User: The target is a DUF4174 domain-containing protein from Cytophagales: MEIPAPPLLDQYQWKNRLLLLYAPDEEDESYRNQSRELQKQERGLQQRDLLTFHIFGDKIVLPDGKILGQTDARDLRQHYVIPPKETAILLIGKDGGEKLRSRDLLTTERLFQTIDAMPMRRQEMREQE

The starting binder is a nanobody: QVQLVESGGGLVQTGDSLRLSCAASGRPLSRYFVGWFRQAPGKERELVAAIGRSGEETYYADFAKGRFTISRDNAKNMLYLRMSSLKPEDTAVYYCAAAFLYLRIRRAENYSYWGQGTQVTVSS

A model of the two together, with the target as the first chain:
Amino acid sequence: MEIPAPPLLDQYQWKNRLLLLYAPDEEDESYRNQSRELQKQERGLQQRDLLTFHIFGDKIVLPDGKILGQTDARDLRQHYVIPPKETAILLIGKDGGEKLRSRDLLTTERLFQTIDAMPMRRQEMREQE
Amino acid sequence: QVQLVESGGGLVQTGDSLRLSCAASGRPLSRYFVGWFRQAPGKERELVAAIGRSGEETYYADFAKGRFTISRDNAKNMLYLRMSSLKPEDTAVYYCAAAFLYLRIRRAENYSYWGQGTQVTVSS
Repeated sequence: MEIPAPPLLDQYQWKNRLLLLYAPDEEDESYRNQSRELQKQERGLQQRDLLTFHIFGDKIVLPDGKILGQTDARDLRQHYVIPPKETAILLIGKDGGEKLRSRDLLTTERLFQTIDAMPMRRQEMREQE
Repeated sequence: QVQLVESGGGLVQTGDSLRLSCAASGRPLSRYFVGWFRQAPGKERELVAAIGRSGEETYYADFAKGRFTISRDNAKNMLYLRMSSLKPEDTAVYYCAAAFLYLRIRRAENYSYWGQGTQVTVSS
């Protein structure tokens, strides 16, 4: 039985891939390192329709910079079963399904290779000719 | 790659007002979190103010609160800093900066794109 995407993420289904960056707070070293790596890859993220969410204990920062409060952050963490103090990285496909989960730094090379191996991504690349 | 060009700096007297502008080109400014930084001689670059992609979230350094206003006009690809009640300690080179992803927007290391700066000098 398929678990539906949380309502917060419904608007992105079939439009974007989502990268969910979980951390206890903005000062977490692993989170900061991951964010700095991604910051260098603007074109690669855009080519793959990849949007980034930042989920902390007390808030969510949406891809457009809007901030949602503690209730939304807790609900999203509970949906994906992420302990409150854990740093984690989740990749959600355009179909709304979880494709990758990591507690360790995920290189942009591995992230892009994972996305580029997906059937929908392969079709997109063929159509961009 | 977005290019940023500041303008509006100059020599003014204590108490004056000044508006800095930052023109973006190459990419829509709406893709970026943006901010103003300043650097006085012999000091490290410090945040003045920052603003979110849609303009809803703003942050001001303590020294800027009540005196400076950051704003953006995404349709015109412009970022602004209105500075009032200027003091000699506001003398610095002011920089426009942009970041593609949300990070701690108060830290200069998190901004990937920078202008060349515009000098503001406030005389006694």

Where do they meet?

Model: The binder's CDR3 lies along the target's helical stretch from Arg32 to Gln46, also reaching loop residues Glu26 and Glu27 and strand residues His54 and Val61. CDR1 meets target Glu42, and CDR2 meets the target loop at Pro63 and Asp64. Numbering is sequential along each chain, with no antibody scheme. All structures and binding effects here come from computation, not measurement.

User: Is the binder mutation Leu103Arg a downgrade from the starting template?

Model: Yes, a predicted downgrade. Leu103, in CDR3, rests against target Ser35 and Gln39, and the mutant cannot be placed reliably. Target Arg32 and Arg36 may repel the added positive charge.

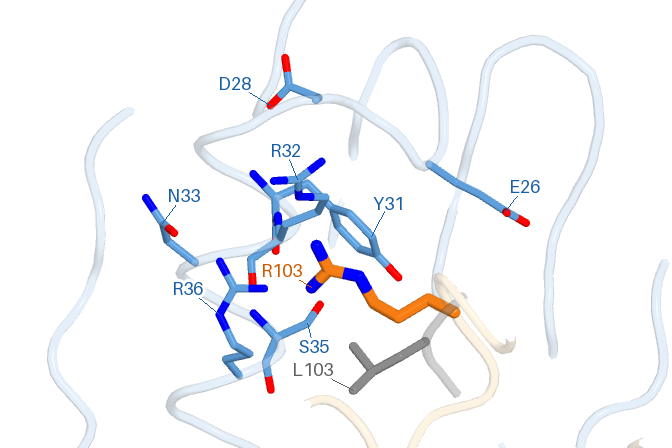
Leu103Arg overlaid on the template's pose near target Arg32, Ser35 and Arg36, with the old side chain gray, the new one orange and target residues blue. Dashes in these pictures mark polar contacts in a single prediction; the text counts only contacts that most of the models share.

User: Give me a call on Tyr102Ser: keep, cut, or indifferent?

Model: Cut; predicted binding worsens. In CDR3, Tyr102 hydrogen-bonds to target Glu26 and lies against His54, Phe56 and Val61. The mutant's pose is uncertain, but serine is probably too small to span that patch.

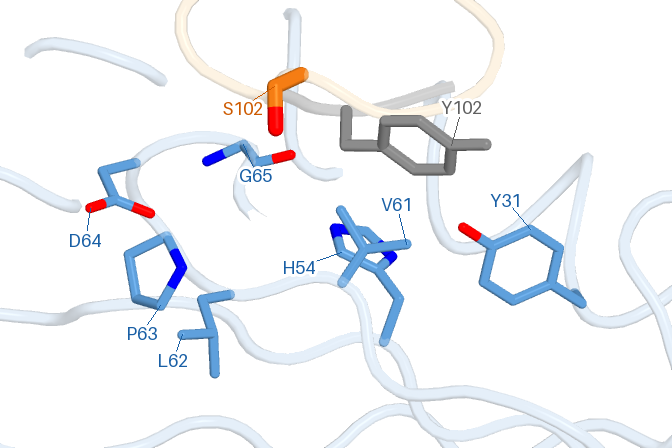
Tyr102Ser beside target Tyr31, His54 and Val61.

User: Tag Tyr32Arg with Phe100Ile: better, worse, or tie?

Model: Worse, as modelled. Tyr32 in CDR1 hydrogen-bonds to target Glu42, while Phe100 in CDR3 covers target Glu42, Leu45 and Gln46. Losing both rings may cost packing, but no dependable pose emerges, and neither mutation can be blamed alone.

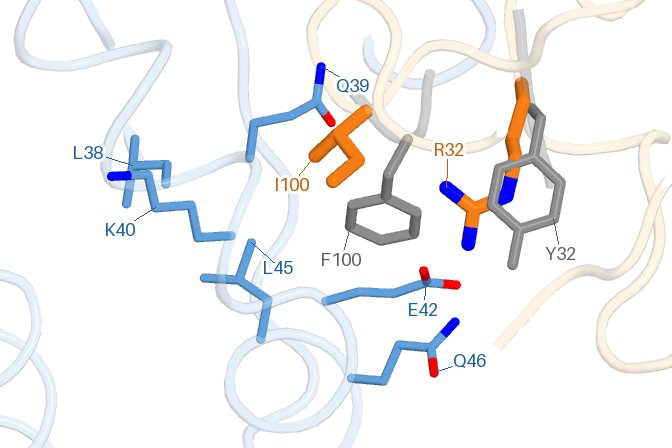
Tyr32Arg and Phe100Ile overlaid on the template's pose near target Glu42, Leu45 and Gln46.

User: Your verdict on Tyr32His with Ser112Ala: tighter, looser, or the same?

Model: Looser, by prediction. Histidine may not reproduce tyrosine's bond to target Glu42, whereas Ser112 in CDR3 only grazes target Gln39. The mutant's placement is unsure, and the two effects cannot be separated.

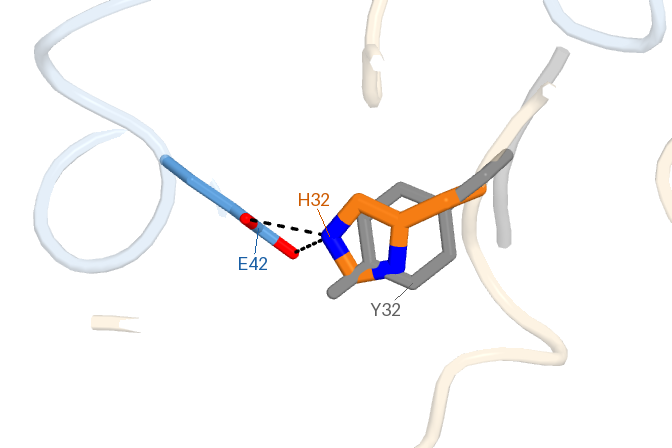
Tyr32His beside target Glu42.

User: Should Arg53Lys count as a downgrade?

Model: No, a large predicted upgrade, and it becomes the template. In CDR2, Arg53 hydrogen-bonds to the backbone of target Pro63. Lysine keeps the packing against target Asp64 and forms a backbone-to-backbone bond with it. Binder Phe33, Glu57 and Leu103 gain contacts with target Asp64, Lys66 and Arg32, respectively. The slimmer side chain may let the loop settle closer.

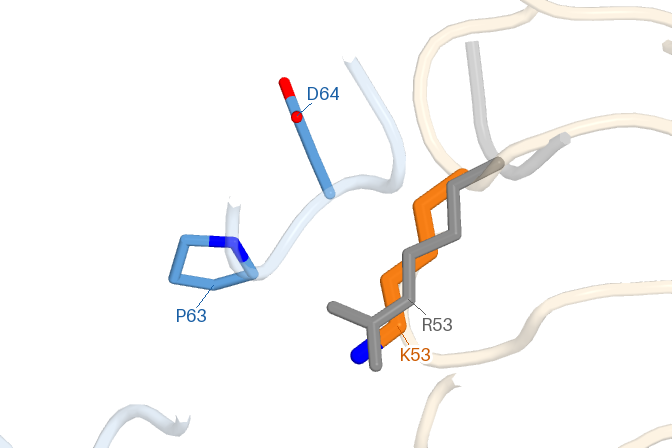
Arg53Lys beside target Pro63 and Asp64.

User: Keep, cut, or indifferent on Gly52Asn?

Model: Keep; computed binding improves, making this the template. Gly52 in CDR2 hardly reaches target Asp64, whereas asparagine hydrogen-bonds to that residue's backbone and rests on target Gly65. Its amide seems well suited to exposed backbone.

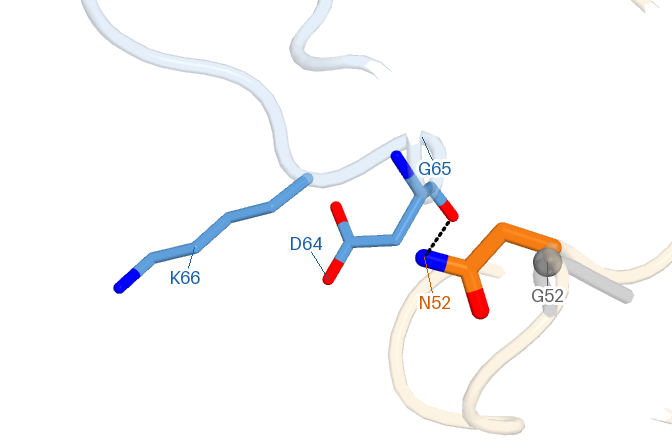
Gly52Asn beside target Asp64, Gly65 and Lys66.

User: On this template, is Leu103Arg better, worse, or a tie?

Model: Far worse in the prediction. Leu103 now nestles among target Tyr31, Arg32, Ser35 and Arg36. The mutant has no trustworthy pose; leucine probably fits along the arginines' hydrocarbon stems, where another positive charge would be unwelcome.

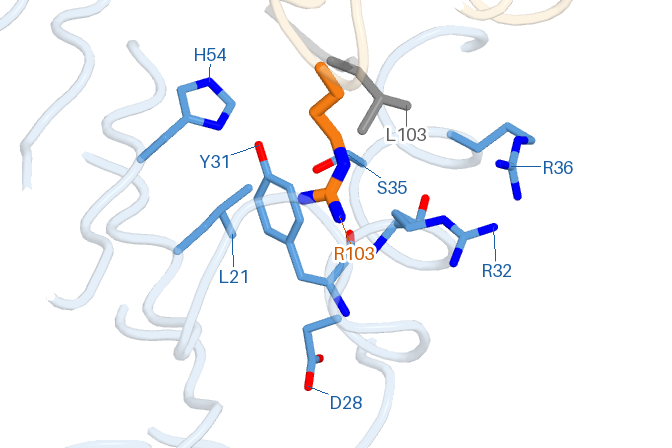
Leu103Arg overlaid on the template's pose near target Tyr31, Arg32, Ser35 and Arg36.

User: Does Glu56Ser with Leu101Val bind tighter, looser, or the same?

Model: Tighter, as computed, and both enter the template. In CDR2, Glu56 has no stable contact, and serine just brushes target Lys66. In CDR3, valine retains leucine's packing against target Leu38 and Gln39 and its backbone bond to Gln39, but loses Leu45. Binder Glu109 also loses its salt bridge to target Arg36. These contacts do not explain the gain, and neither mutation earns sole credit.

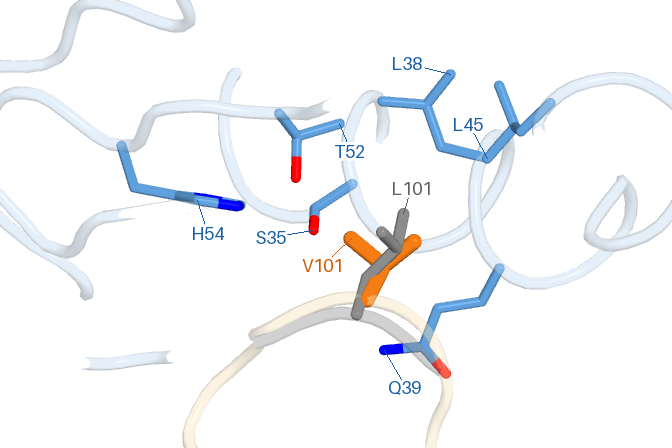
Leu101Val beside target Leu38, Gln39 and Leu45.

User: Would Leu103Ile be a downgrade?

Model: Yes, a large one by prediction. Leucine contacts target Arg32, Ser35 and Arg36, but isoleucine lands on Glu26, His54, Phe56 and Val61, the patch binder Tyr102 normally occupies. Binder Asn110 loses its backbone bond to target Gln39. Branching nearer the backbone may shift how CDR3 sits.

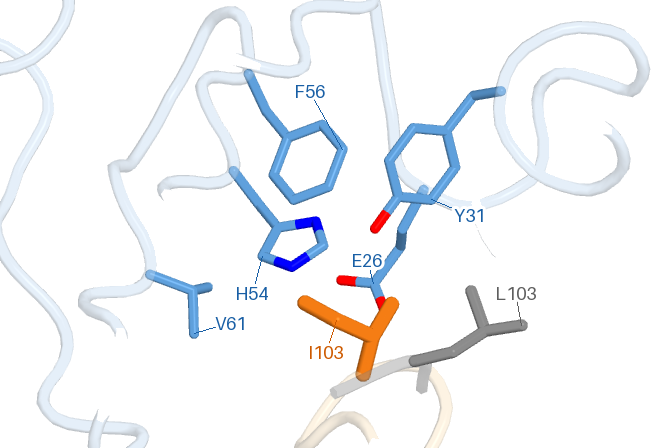
Leu103Ile near target Glu26, His54, Phe56 and Val61, with the old binder overlaid on the new pose.

User: What is the call on Asn52Thr: keep, cut, or indifferent?

Model: Indifferent; predicted binding is about flat, so Asn52 stays. In this template it hydrogen-bonds to the backbone of target Gly65. Threonine loses that bond but keeps the packing. New contacts from binder Ser56 to target Lys66 and binder Leu103 to target Tyr31 may compensate.

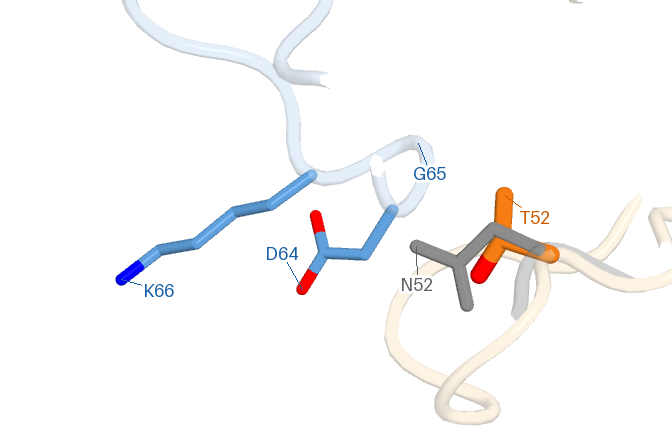
Asn52Thr beside target Asp64, Gly65 and Lys66.

User: Tag Leu103Arg on the current template: better, worse, or tie?

Model: Far worse, as modelled. Leucine's fit against target Arg32, Ser35 and Arg36 gives way to an unresolved pose, again consistent with charge repulsion.

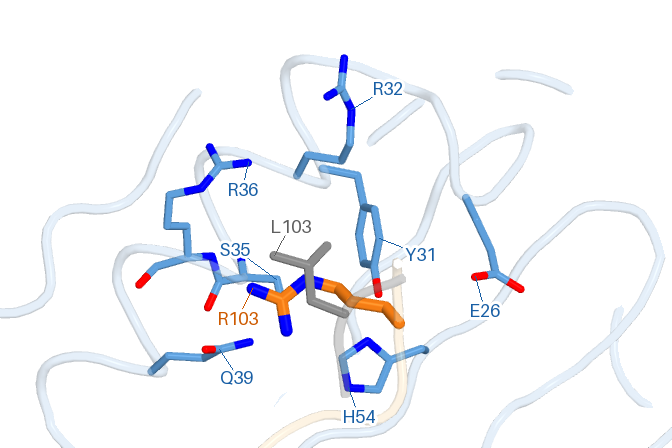
Leu103Arg overlaid on the template's pose near target Arg32, Arg36 and Gln39.

User: A verdict on Val101Ile: tighter, looser, or the same?

Model: About the same predicted binding, so Val101 stays. Isoleucine preserves valine's contacts and also reaches target Leu45, which suggests that this extra reach adds little.

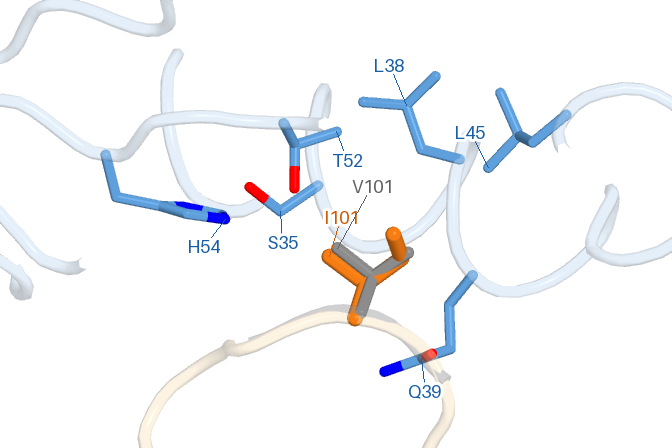
Val101Ile beside target Leu38, Gln39 and Leu45.

User: Is Leu103Arg with Arg104Gly a downgrade?

Model: Yes, a large computed downgrade. Besides replacing the packed leucine, it removes binder Arg104, which forms a salt bridge with target Glu27 but sits near target Arg32. No reliable pose results. Dropping the neighbouring charge does not rescue Arg103, and glycine's own effect is unknown.

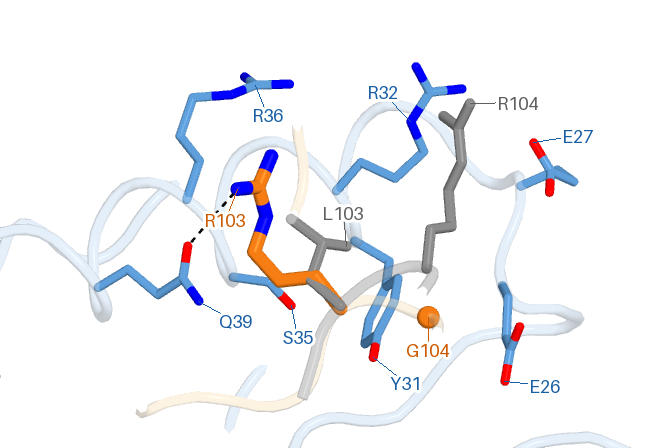
Leu103Arg and Arg104Gly near target Glu27, Arg32 and Arg36.

User: For Asn110Asp, is it keep, cut, or indifferent?

Model: Cut; predicted binding worsens sharply. Asn110 in CDR3 bonds through its backbone to target Gln39, while aspartate only skims target Arg32, Arg36 and Gln39. Binder Arg107 also ends up near the like-charged target Arg32, so the loop may be displaced.

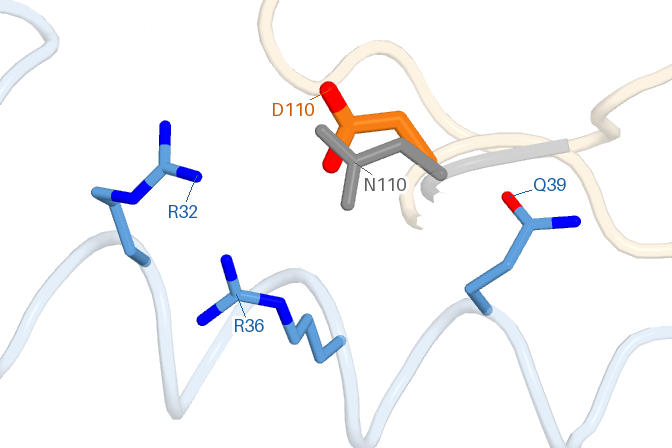
Asn110Asp beside target Arg32, Arg36 and Gln39.

User: Which tag fits Ala99Val: better, worse, or tie?

Model: Far worse, by computation. Ala99 in CDR3 has no lasting target contact, whereas valine presses against target Gln39. Binder Glu57 loses its packing against target Ile67, and binder Asn52 switches its bond from target Gly65 to Asp64. The added bulk may nudge the binder out of position.

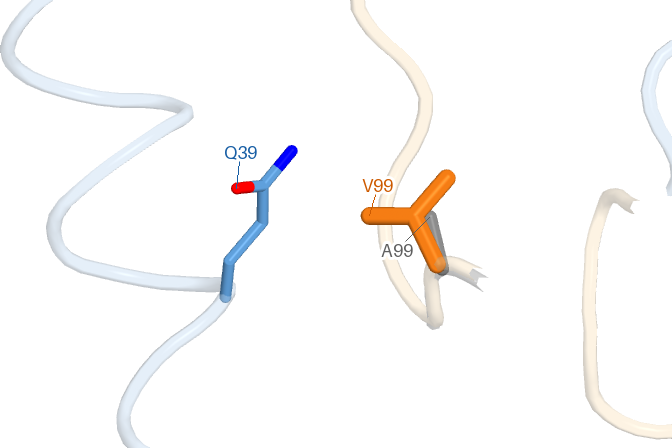
Ala99Val beside target Gln39.

User: Is Arg31Leu with Asn110Asp tighter, looser, or the same?

Model: Looser, as predicted. In CDR1, Arg31 lightly touches target Glu42 and Gln46, and leucine grazes only Gln46. Binder Asp110 trades the backbone bond to target Gln39 for a salt bridge with target Arg36, which binder Leu103 stops contacting. That trade may be unfavourable, though the two mutations act together here.

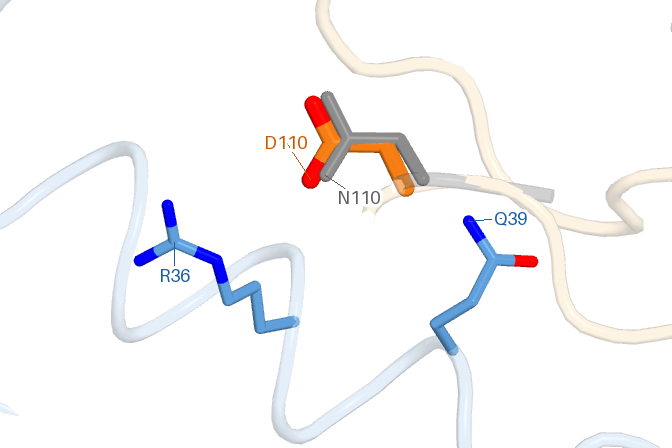
Asn110Asp beside target Arg36 and Gln39.

User: Which design is best overall?

Model: The template carrying Gly52Asn, Arg53Lys, Glu56Ser and Leu101Val has a confidently modelled interface and is predicted to bind far better than the start: QVQLVESGGGLVQTGDSLRLSCAASGRPLSRYFVGWFRQAPGKERELVAAINKSGSETYYADFAKGRFTISRDNAKNMLYLRMSSLKPEDTAVYYCAAAFVYLRIRRAENYSYWGQGTQVTVSS

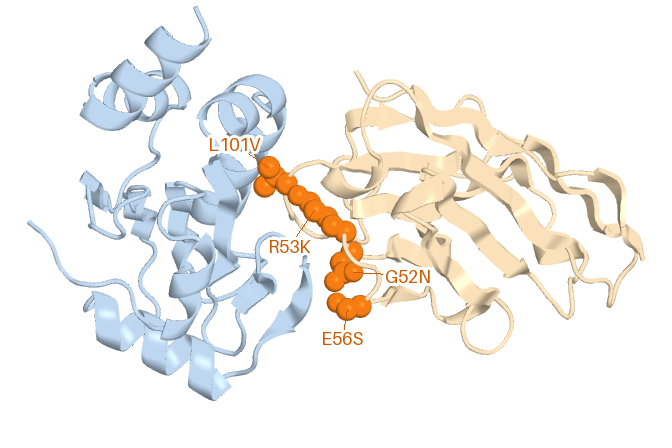
The whole final complex, with the target pale blue, the binder pale orange and side chains that differ from the start as orange spheres.

User: What does this target want from a binder?

Model: The predictions favor a hydrophobic CDR3 along the target helix: Phe100 against target Glu42 and Leu45, valine or isoleucine at 101 against target Leu38 and Gln39, and Leu103 among target Arg32, Ser35 and Arg36. Binder Tyr102 supplies a ring for target His54 and Val61 and a hydrogen bond to Glu26.

Polar contacts surround that core. Target Gln39 bonds to the binder backbone at 101 and 110, target Glu42 pairs with binder Arg27, Tyr32 and Tyr113, and target Glu27 with binder Arg104. In CDR2, the predictions favor Lys53 and asparagine or threonine at 52, beside target Asp64 and Gly65.

In the binder, they disfavor arginine or isoleucine at 103, serine at 102, valine at 99 and aspartate at 110. Replacing Tyr32 or Phe100 also looks risky, although that evidence comes only from paired mutations.